# Antibody substitutions against the FtsQ POTRA domain

The target is the POTRA domain of cell division protein FtsQ from Alcanivorax borkumensis.

Target sequence: YPIRKVGVDGVTDVRRQQQIETALAALVREENYFSVPLEEIYQQSQGLSWVEEVSVRRQWPDTVVLTVEER

Starting Fv, numbered sequentially along each chain: VH: EVQLQQSGGELAKPGASVKMSCKSSGYVSAFPFMHWAKQAAGAGLEWIGYIMPNFGKTAYNAAFKGKATLAADKSSSTAYMAAAALTSEDSAVYYCARDDPADGIYWGQGTTLTVSS VL: DVLMTQAPLTLPVSLGDQASISCRSSQALVTGFGSNLLEWYLQKPGQSPALLIYKASNRYSGVPDRFSGSGSGTDFTLKISRVEAEDLGVYYCFQARYEPFTFGGGTKLEIK

Backbone model:
């Protein structure tokens, strides 16, 4: 069950959204639904200065979604 | 604001190795990509690869696998590119570029490598 | 690898002219979420490259509105509505959809 899609919700700046999508795609490349490093992705996303809250979730069968609440 | 300072120009003999650096100043985000590109004299840009320092993730252009090795030291905000088994075809300007969701994209000033015959 | 083909290789213009640069990719650059991961860079003489356009049509911060990007899928265009002297240099398209990421061959914008 390779991850085939990444999604980023809640990011209003188009450039920031592109960068996070690209980063997530790189991080999940060669990962599967069960091996994706969700906790590490969460911890790194919480480190962004413009982020208030974040959640990271898998969507069956092949998608990872990062949802951001901006500050 | 982020600035990238690349190490100084290099003169090397064929068969030698070099290691060049790219140091970031300013704020460092959680998702930076450090890209490297080559530009031989009179030529276009060629993507070498990237490293994501915070995750240890790398990717390479197949043309540079075995030639280039990318590394990073997060504590000093410095990325490195090593190139081995140098030939005159490796003579070029090498750029690093930081792509960062918080700060945007920044390019270093370039490091000139000259491999003399 | 995704081949990026730019045309023309050299574009001589007079100041004030409109300029149009083409970039064609060997694979579609659209993601499953509809974004085209195509960027345009300008490298002025003696300088490092600078980002102009990302996601095919979005101007980067500080880029004048005379620059516009368009296109989708495999065909992309950069337009400059009125060329100024500061616009001279080499323009590169760059795709970030598929590893390895690839640049186009470049288009040199120069004065007639």
């Amino acid at each position: 069950y390779p991850i085939r899609k990444v999604g980023v919700d809640g990011v209003t700046d188009v450039r920031r959204q592109q960068q996070i999508e690209t980063a997530l795609a790189a991080l999940v490349r060669e990962e599967n639904y069960f091996s994706v490093p969700l906790e590490e992705i969460y911890q790194q996303s919480q480190g962004l200065s413009w982020v208030e809250e974040v959640s990271v979730r898998r969507q069956w069968p092949d998608t990872v979604v990062l949802t951001v609440e901006e500050r | 604001e982020v600035q990238l300072q690349q190490s100084g120009g290099e003169l090397a003999k064929p068969g030698a190795s070099v290691k060049m650096s790219c140091k970031s100043s300013g704020y460092v985000s959680a998702f930076p990509f450090m890209h490297w590109a080559k530009q031989a004299a009179g030529a276009g840009l060629e993507w070498i690869g990237y490293i994501m320092p915070n995750f240890g993730k790398t990717a390479y252009n197949a043309a540079f696998k075995g030639k280039a090795t990318l590394a990073a030291d997060k504590s000093s905000s410095t990325a490195y590119m090593a190139a081995a088994a140098l030939t005159s075809e490796d003579s070029a300007v090498y750029y690093c570029a930081r792509d960062d969701p918080a700060d945007g994209i920044y390019w270093g000033q370039g490091t000139t490598l000259t491999v003399s015959s | 690898d995704v081949l990026m083909t730019q045309a023309p290789l050299t574009l001589p213009v007079s100041l004030g002219d409109q300029a149009s640069i083409s970039c064609r990719s060997s694979q579609a650059l659209v993601t499953g979420f509809g974004s085209n991961l195509l960027e345009w860079y300008l490298q002025k003489p003696g300088q490092s490259p600078a980002l102009l356009i990302y996601k095919a049509s979005n101007r980067y911060s500080g880029v004048p509105d005379r620059f516009s990007g368009s296109g989708s899928g495999t065909d992309f265009t950069l337009k400059i509505s009125r060329v100024e002297a500061e616009d001279l240099g080499v323009y590169y398209c760059f795709q970030a959809r598929y590893e390895p990421f690839t640049f186009g061959g470049g288009t040199k914008l120069e004065i007639k």

All structures and outcomes here are computed predictions, not measurements.

## Trial 1: heavy-chain p.Lys57Trp

Is p.Lys57Trp predicted to bind more tightly or more loosely than the starting design?

Result: More loosely. In CDR-H2, Lys57 only grazes target Ala26 and Arg29. Tryptophan may be too bulky here, but the variant cannot be placed reliably, so its contacts offer no explanation. The starting design remains the current lead.

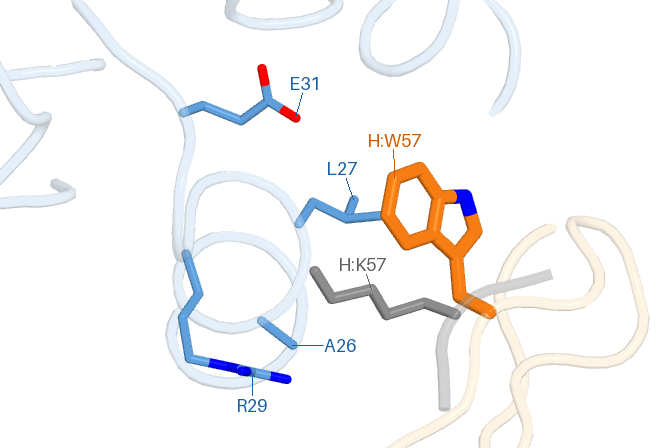
Heavy-chain p.Lys57Trp, laid onto the earlier pose, with the old side chain gray, the new orange, and target Ala26, Leu27, Arg29 and Glu31 blue. These views use one predicted model apiece and draw its polar contacts as dashes; the text goes by what most predictions agree on, which may be fewer bonds.

## Trial 2: heavy-chain p.Pro101His

What would you expect from p.Pro101His?

Result: Expect roughly unchanged binding. The CDR-H3 proline rests against target Gln19 and Ile20; histidine meets Gln19 and Thr22 in a shifted pose. Heavy-chain Asp99 loses its salt bridge to target Arg15 while heavy-chain Lys57 gains one to target Glu31, perhaps an even trade. Proline stays.

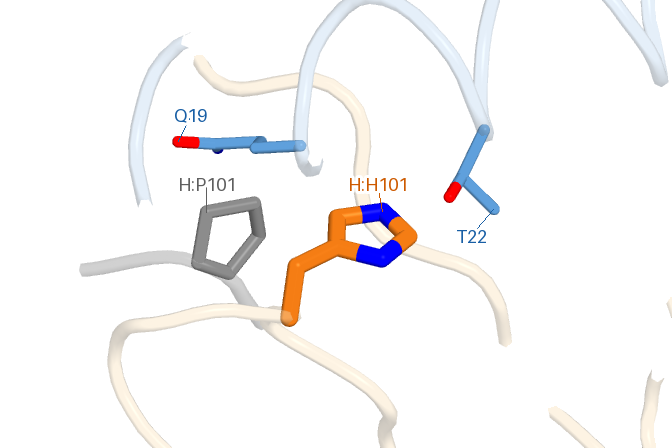
Heavy-chain p.Pro101His with target Gln19 and Thr22, the old binder laid onto the new pose.

## Trial 3: heavy-chain p.Asp100Thr

Does p.Asp100Thr give better predicted affinity than the current lead?

Result: Yes, better. Aspartate hardly reaches target Gln19, whereas threonine hydrogen-bonds to it through its own backbone. Heavy-chain Pro101 also gains contact with target Leu48, suggesting that the uncharged residue helps CDR-H3 settle. The substitution is carried forward.

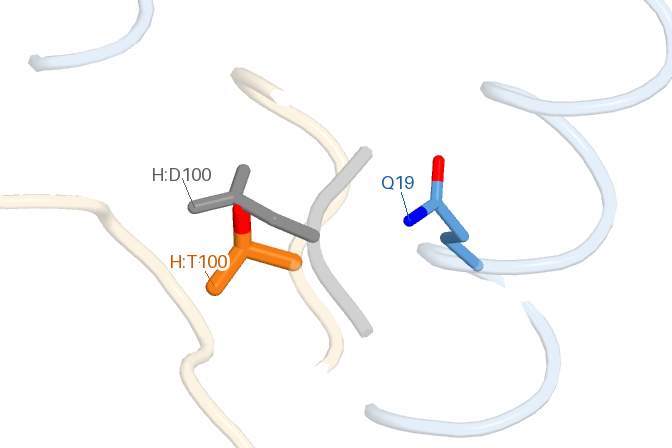
Heavy-chain p.Asp100Thr with target Gln19.

## Trial 4: light-chain p.Arg97Ser

Is p.Arg97Ser a neutral change for predicted binding?

Result: No, it is strongly beneficial. This CDR-L3 arginine has no lasting contact, but serine's backbone hydrogen-bonds to target Arg29. Light-chain Gly32 also gains a backbone-to-backbone hydrogen bond with target Val6. Removing a long, positive side chain near another arginine plausibly eases the approach. This becomes the current lead.

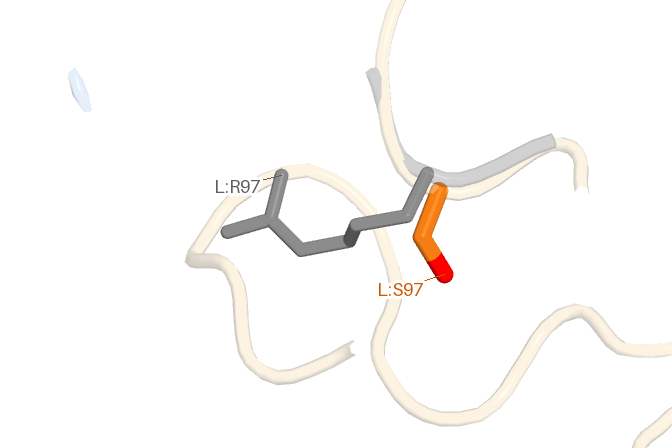
Heavy- and light-chain Fv in close-up at light-chain p.Arg97Ser, with no target residue near enough to draw.

## Trial 5: heavy-chain p.Asn54Ser

Which way does modelled binding move with p.Asn54Ser?

Result: It stays about flat. The CDR-H2 asparagine lies against target Gln44 and hydrogen-bonds to it, while the shorter serine only brushes it. That bond apparently adds little. Asparagine stays.

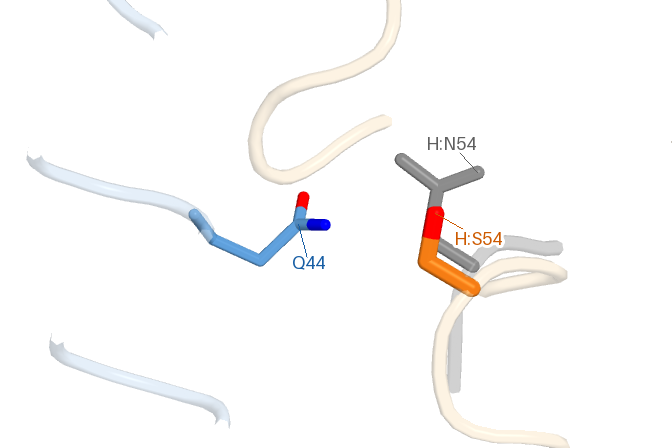
Heavy-chain p.Asn54Ser with target Gln44.

## Trial 6: light-chain p.Gly32Phe

If we introduce p.Gly32Phe, does predicted binding go down?

Result: Yes, it drops. Phenylalanine in CDR-L1 touches target Val6 and Val28 but gives up glycine's backbone bond to Val6. Neighboring light-chain Phe33 also leaves target Ile3 and Arg4. A side chain here probably obstructs the close backbone pairing, so glycine stays.

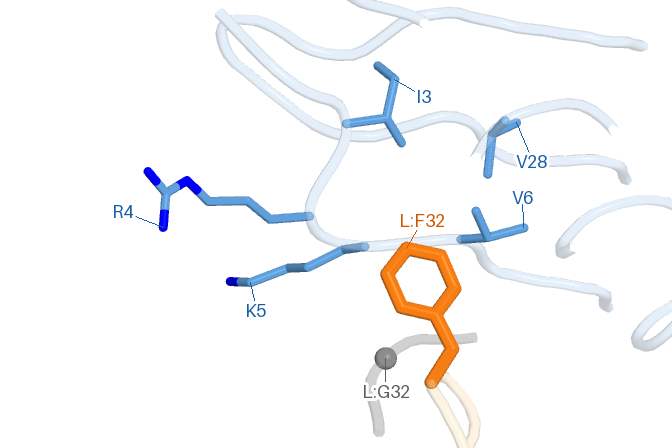
Light-chain p.Gly32Phe with target Ile3, Arg4, Lys5, Val6 and Val28.

## Trial 7: heavy-chain p.Phe31Ser

Should p.Phe31Ser bind more tightly or more loosely than the current lead?

Result: More loosely, by prediction. The CDR-H1 ring lies against Ala23, Leu27, Gln44 and Ser45 on the target's helices, while serine holds no stable contact. A small polar side chain presumably leaves this partly hydrophobic surface uncovered. Phenylalanine stays.

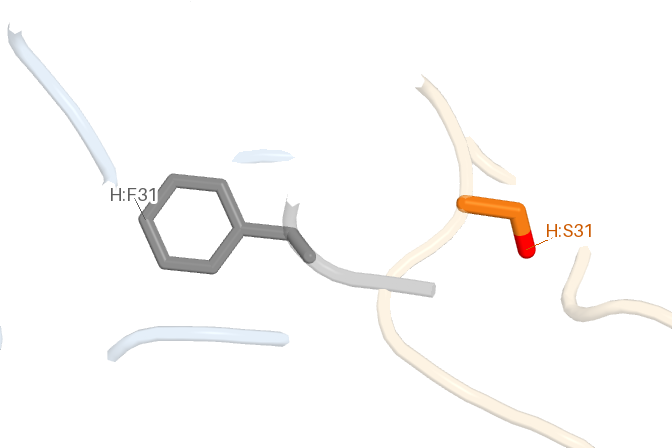
Heavy-chain p.Phe31Ser, the old binder laid onto the new pose, with no target residue near enough to draw.

## Trial 8: light-chain p.Phe33Leu

What would you expect with p.Phe33Leu?

Result: Expect similar binding. Leucine in CDR-L1 keeps the ring's contacts with target Arg4, Lys5, Val6 and Ala25, losing Ile3 and Arg29. A smaller hydrophobic side chain seems sufficient, but the current lead is unchanged.

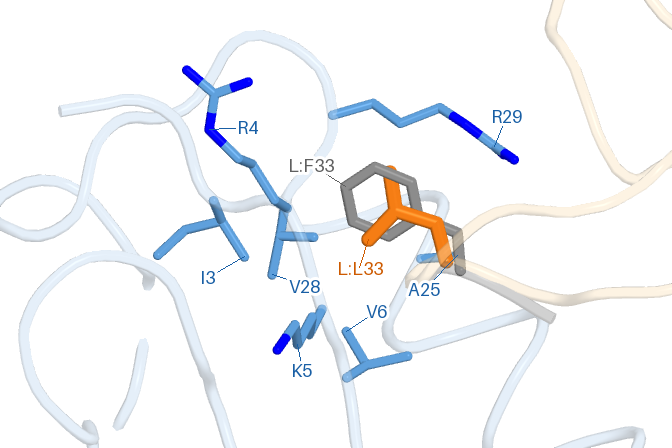
Light-chain p.Phe33Leu with target Ile3, Arg4, Lys5, Val6, Ala25 and Arg29.

## Trial 9: heavy-chain p.Ala102Glu

Does p.Ala102Glu improve computed affinity over the current lead?

Result: Yes, it does. The CDR-H3 alanine only skims target Leu48 and Trp50. Glutamate reaches that loop and hydrogen-bonds to both the backbone and side chain of Ser49. Its length and hydrogen-bond acceptors likely suit this site, and it is carried forward.

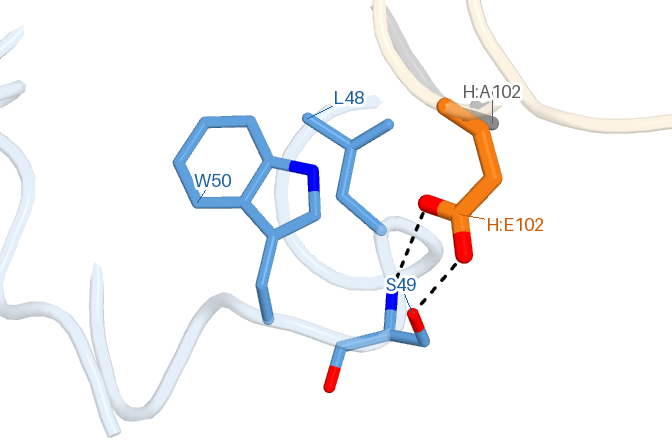
Heavy-chain p.Ala102Glu with target Leu48, Ser49 and Trp50.

## Trial 10: heavy-chain p.Pro32Met

Is p.Pro32Met predicted to be neutral?

Result: No, it is beneficial. Neither residue touches the target consistently, so the effect looks indirect. Adjacent heavy-chain Phe31 trades contact with target Gln44 for Ile20, Leu66 and a backbone bond to Gln19, although heavy-chain Asp99 and Thr100 lose hydrogen bonds to Gln19. Removing proline's constraint may let CDR-H1 seat its ring more deeply. This becomes the current lead.

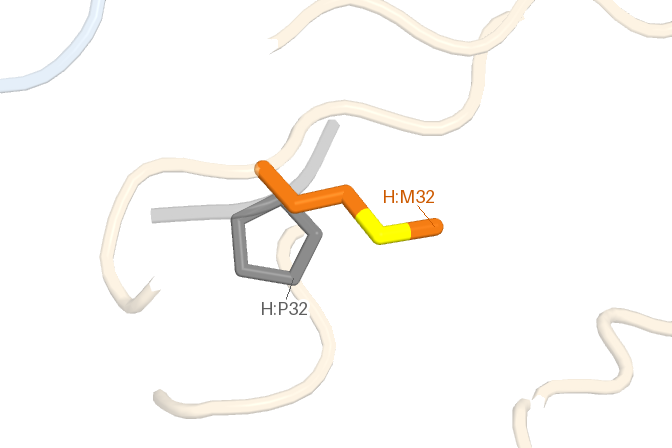
Heavy-chain p.Pro32Met, with no target residue near enough to draw.

## Trial 11: heavy-chain p.Ala30Val

In which direction does predicted binding move with p.Ala30Val?

Result: It stays about level. Valine in CDR-H1 keeps alanine's contact with target Gln44 and adds Gly47 and Leu48, but heavy-chain Phe31 loses target Ser45. The changes may cancel. Alanine stays.

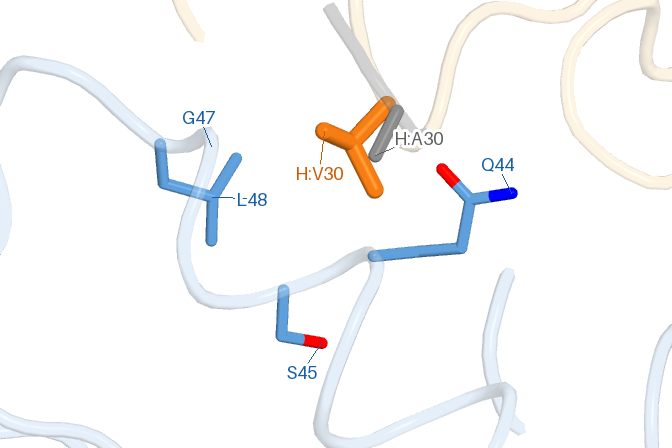
Heavy-chain p.Ala30Val with target Gln44, Ser45, Gly47 and Leu48.

## Trial 12: light-chain p.Gly32Leu

So with p.Gly32Leu, does modelled binding fall?

Result: Yes, it falls. Leucine leans on target Arg4 and Lys5, but the backbone bond to Val6 disappears, as it does with phenylalanine. Both results suggest that added bulk cannot repay the lost pairing. Glycine stays.

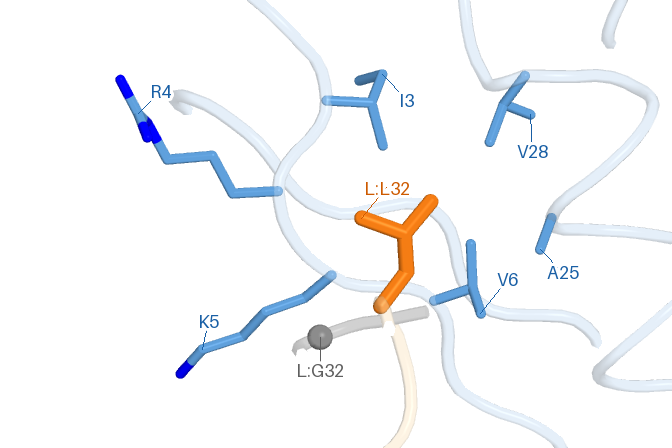
Light-chain p.Gly32Leu with target Ile3, Arg4, Lys5, Val6, Ala25 and Val28.

## Trial 13: heavy-chain p.Asp99Gly

Is p.Asp99Gly predicted to hold the target more tightly or more loosely than the current lead?

Result: More loosely. The CDR-H3 aspartate forms a salt bridge with target Arg15 and a backbone bond to Gln19; glycine merely grazes Gln19. Heavy-chain Pro101 and Glu102 also lose interactions with target Trp50. New backbone bonds from the loop to Arg15 apparently cannot compensate. Aspartate stays.

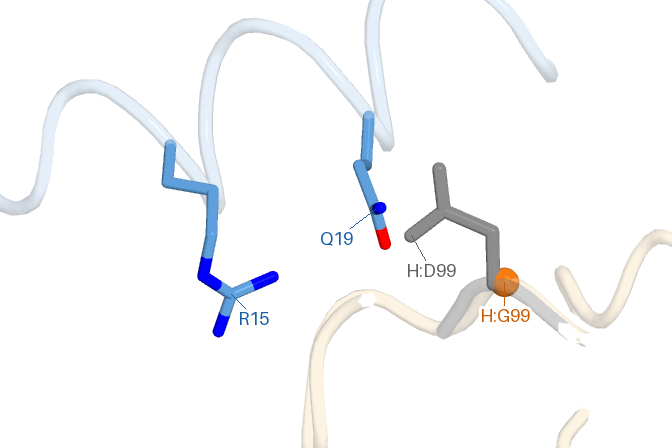
Heavy-chain p.Asp99Gly with target Arg15 and Gln19.

## Trial 14: light-chain p.Lys55Glu

What would you expect if p.Lys55Glu is applied?

Result: Expect much the same binding. The CDR-L2 lysine only brushes target Gln17, Gln18 and Glu21, and glutamate only Gln18. So peripheral a position probably feels little from a charge reversal. Lysine stays.

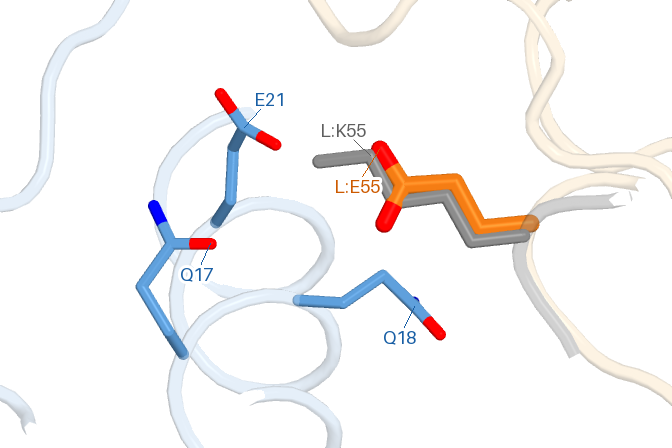
Light-chain p.Lys55Glu with target Gln17, Gln18 and Glu21.

## Trial 15: heavy-chain p.Phe55Tyr

Does p.Phe55Tyr give better predicted affinity than the current lead?

Result: No, about equal. Either CDR-H2 ring covers target Leu27, Glu40, Ile41 and Gln44, and the added hydroxyl finds no hydrogen-bond partner on the target. Phenylalanine stays.

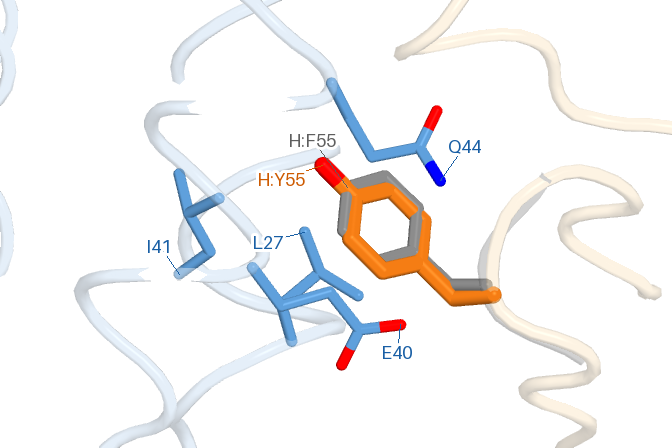
Heavy-chain p.Phe55Tyr with target Leu27, Glu40, Ile41 and Gln44.

## Trial 16: heavy-chain p.Phe31Arg

Is p.Phe31Arg neutral as far as computed binding goes?

Result: No, it is severely detrimental. Phenylalanine nestles among target Ile20, Ala23, Leu27, Ser45, Leu48 and Leu66. Arginine abandons them and hydrogen-bonds to the backbone of target Gly47. Burying a charge in that pocket would be costly, and like serine, arginine seems unable to supply the hydrophobic fit. Phenylalanine stays.

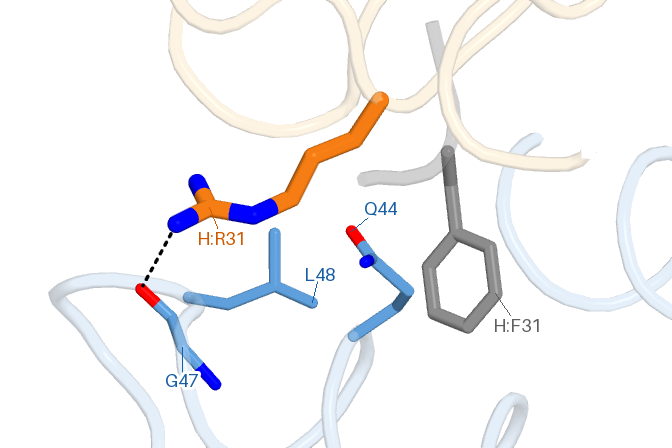
Heavy-chain p.Phe31Arg with target Gln44, Gly47 and Leu48, the old binder laid onto the new pose.

## What this target wants

The best design carries heavy-chain p.Pro32Met + p.Asp100Thr + p.Ala102Glu and light-chain p.Arg97Ser. It is predicted to bind far better than the starting design, with a confidently modelled interface.

Final sequence: VH: EVQLQQSGGELAKPGASVKMSCKSSGYVSAFMFMHWAKQAAGAGLEWIGYIMPNFGKTAYNAAFKGKATLAADKSSSTAYMAAAALTSEDSAVYYCARDTPEDGIYWGQGTTLTVSS VL: DVLMTQAPLTLPVSLGDQASISCRSSQALVTGFGSNLLEWYLQKPGQSPALLIYKASNRYSGVPDRFSGSGSGTDFTLKISRVEAEDLGVYYCFQASYEPFTFGGGTKLEIK

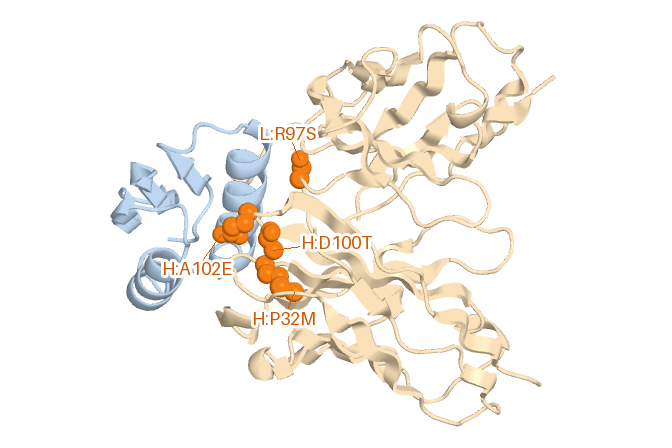
The final complex, target pale blue and binder pale orange, with side chains that differ from the start as orange spheres.

The predictions favor a large hydrophobic anchor, heavy-chain Phe31, between the target's helices, with methionine rather than proline beside it. In CDR-H3 they favor acidic Asp99 facing target Arg15, uncharged Thr100, and Glu102, which in the final model hydrogen-bonds to target Trp50. On the light chain they favor Gly32 for backbone pairing with target Val6, and small, uncharged Ser97 near target Arg29.

Either aromatic ring tried serves at heavy-chain 55, as does phenylalanine or leucine at light-chain 33. The predictions argue against polar or charged replacements for heavy-chain Phe31, bulk at light-chain 32, arginine at light-chain 97, glycine at heavy-chain 99 and, less certainly, tryptophan at heavy-chain 57.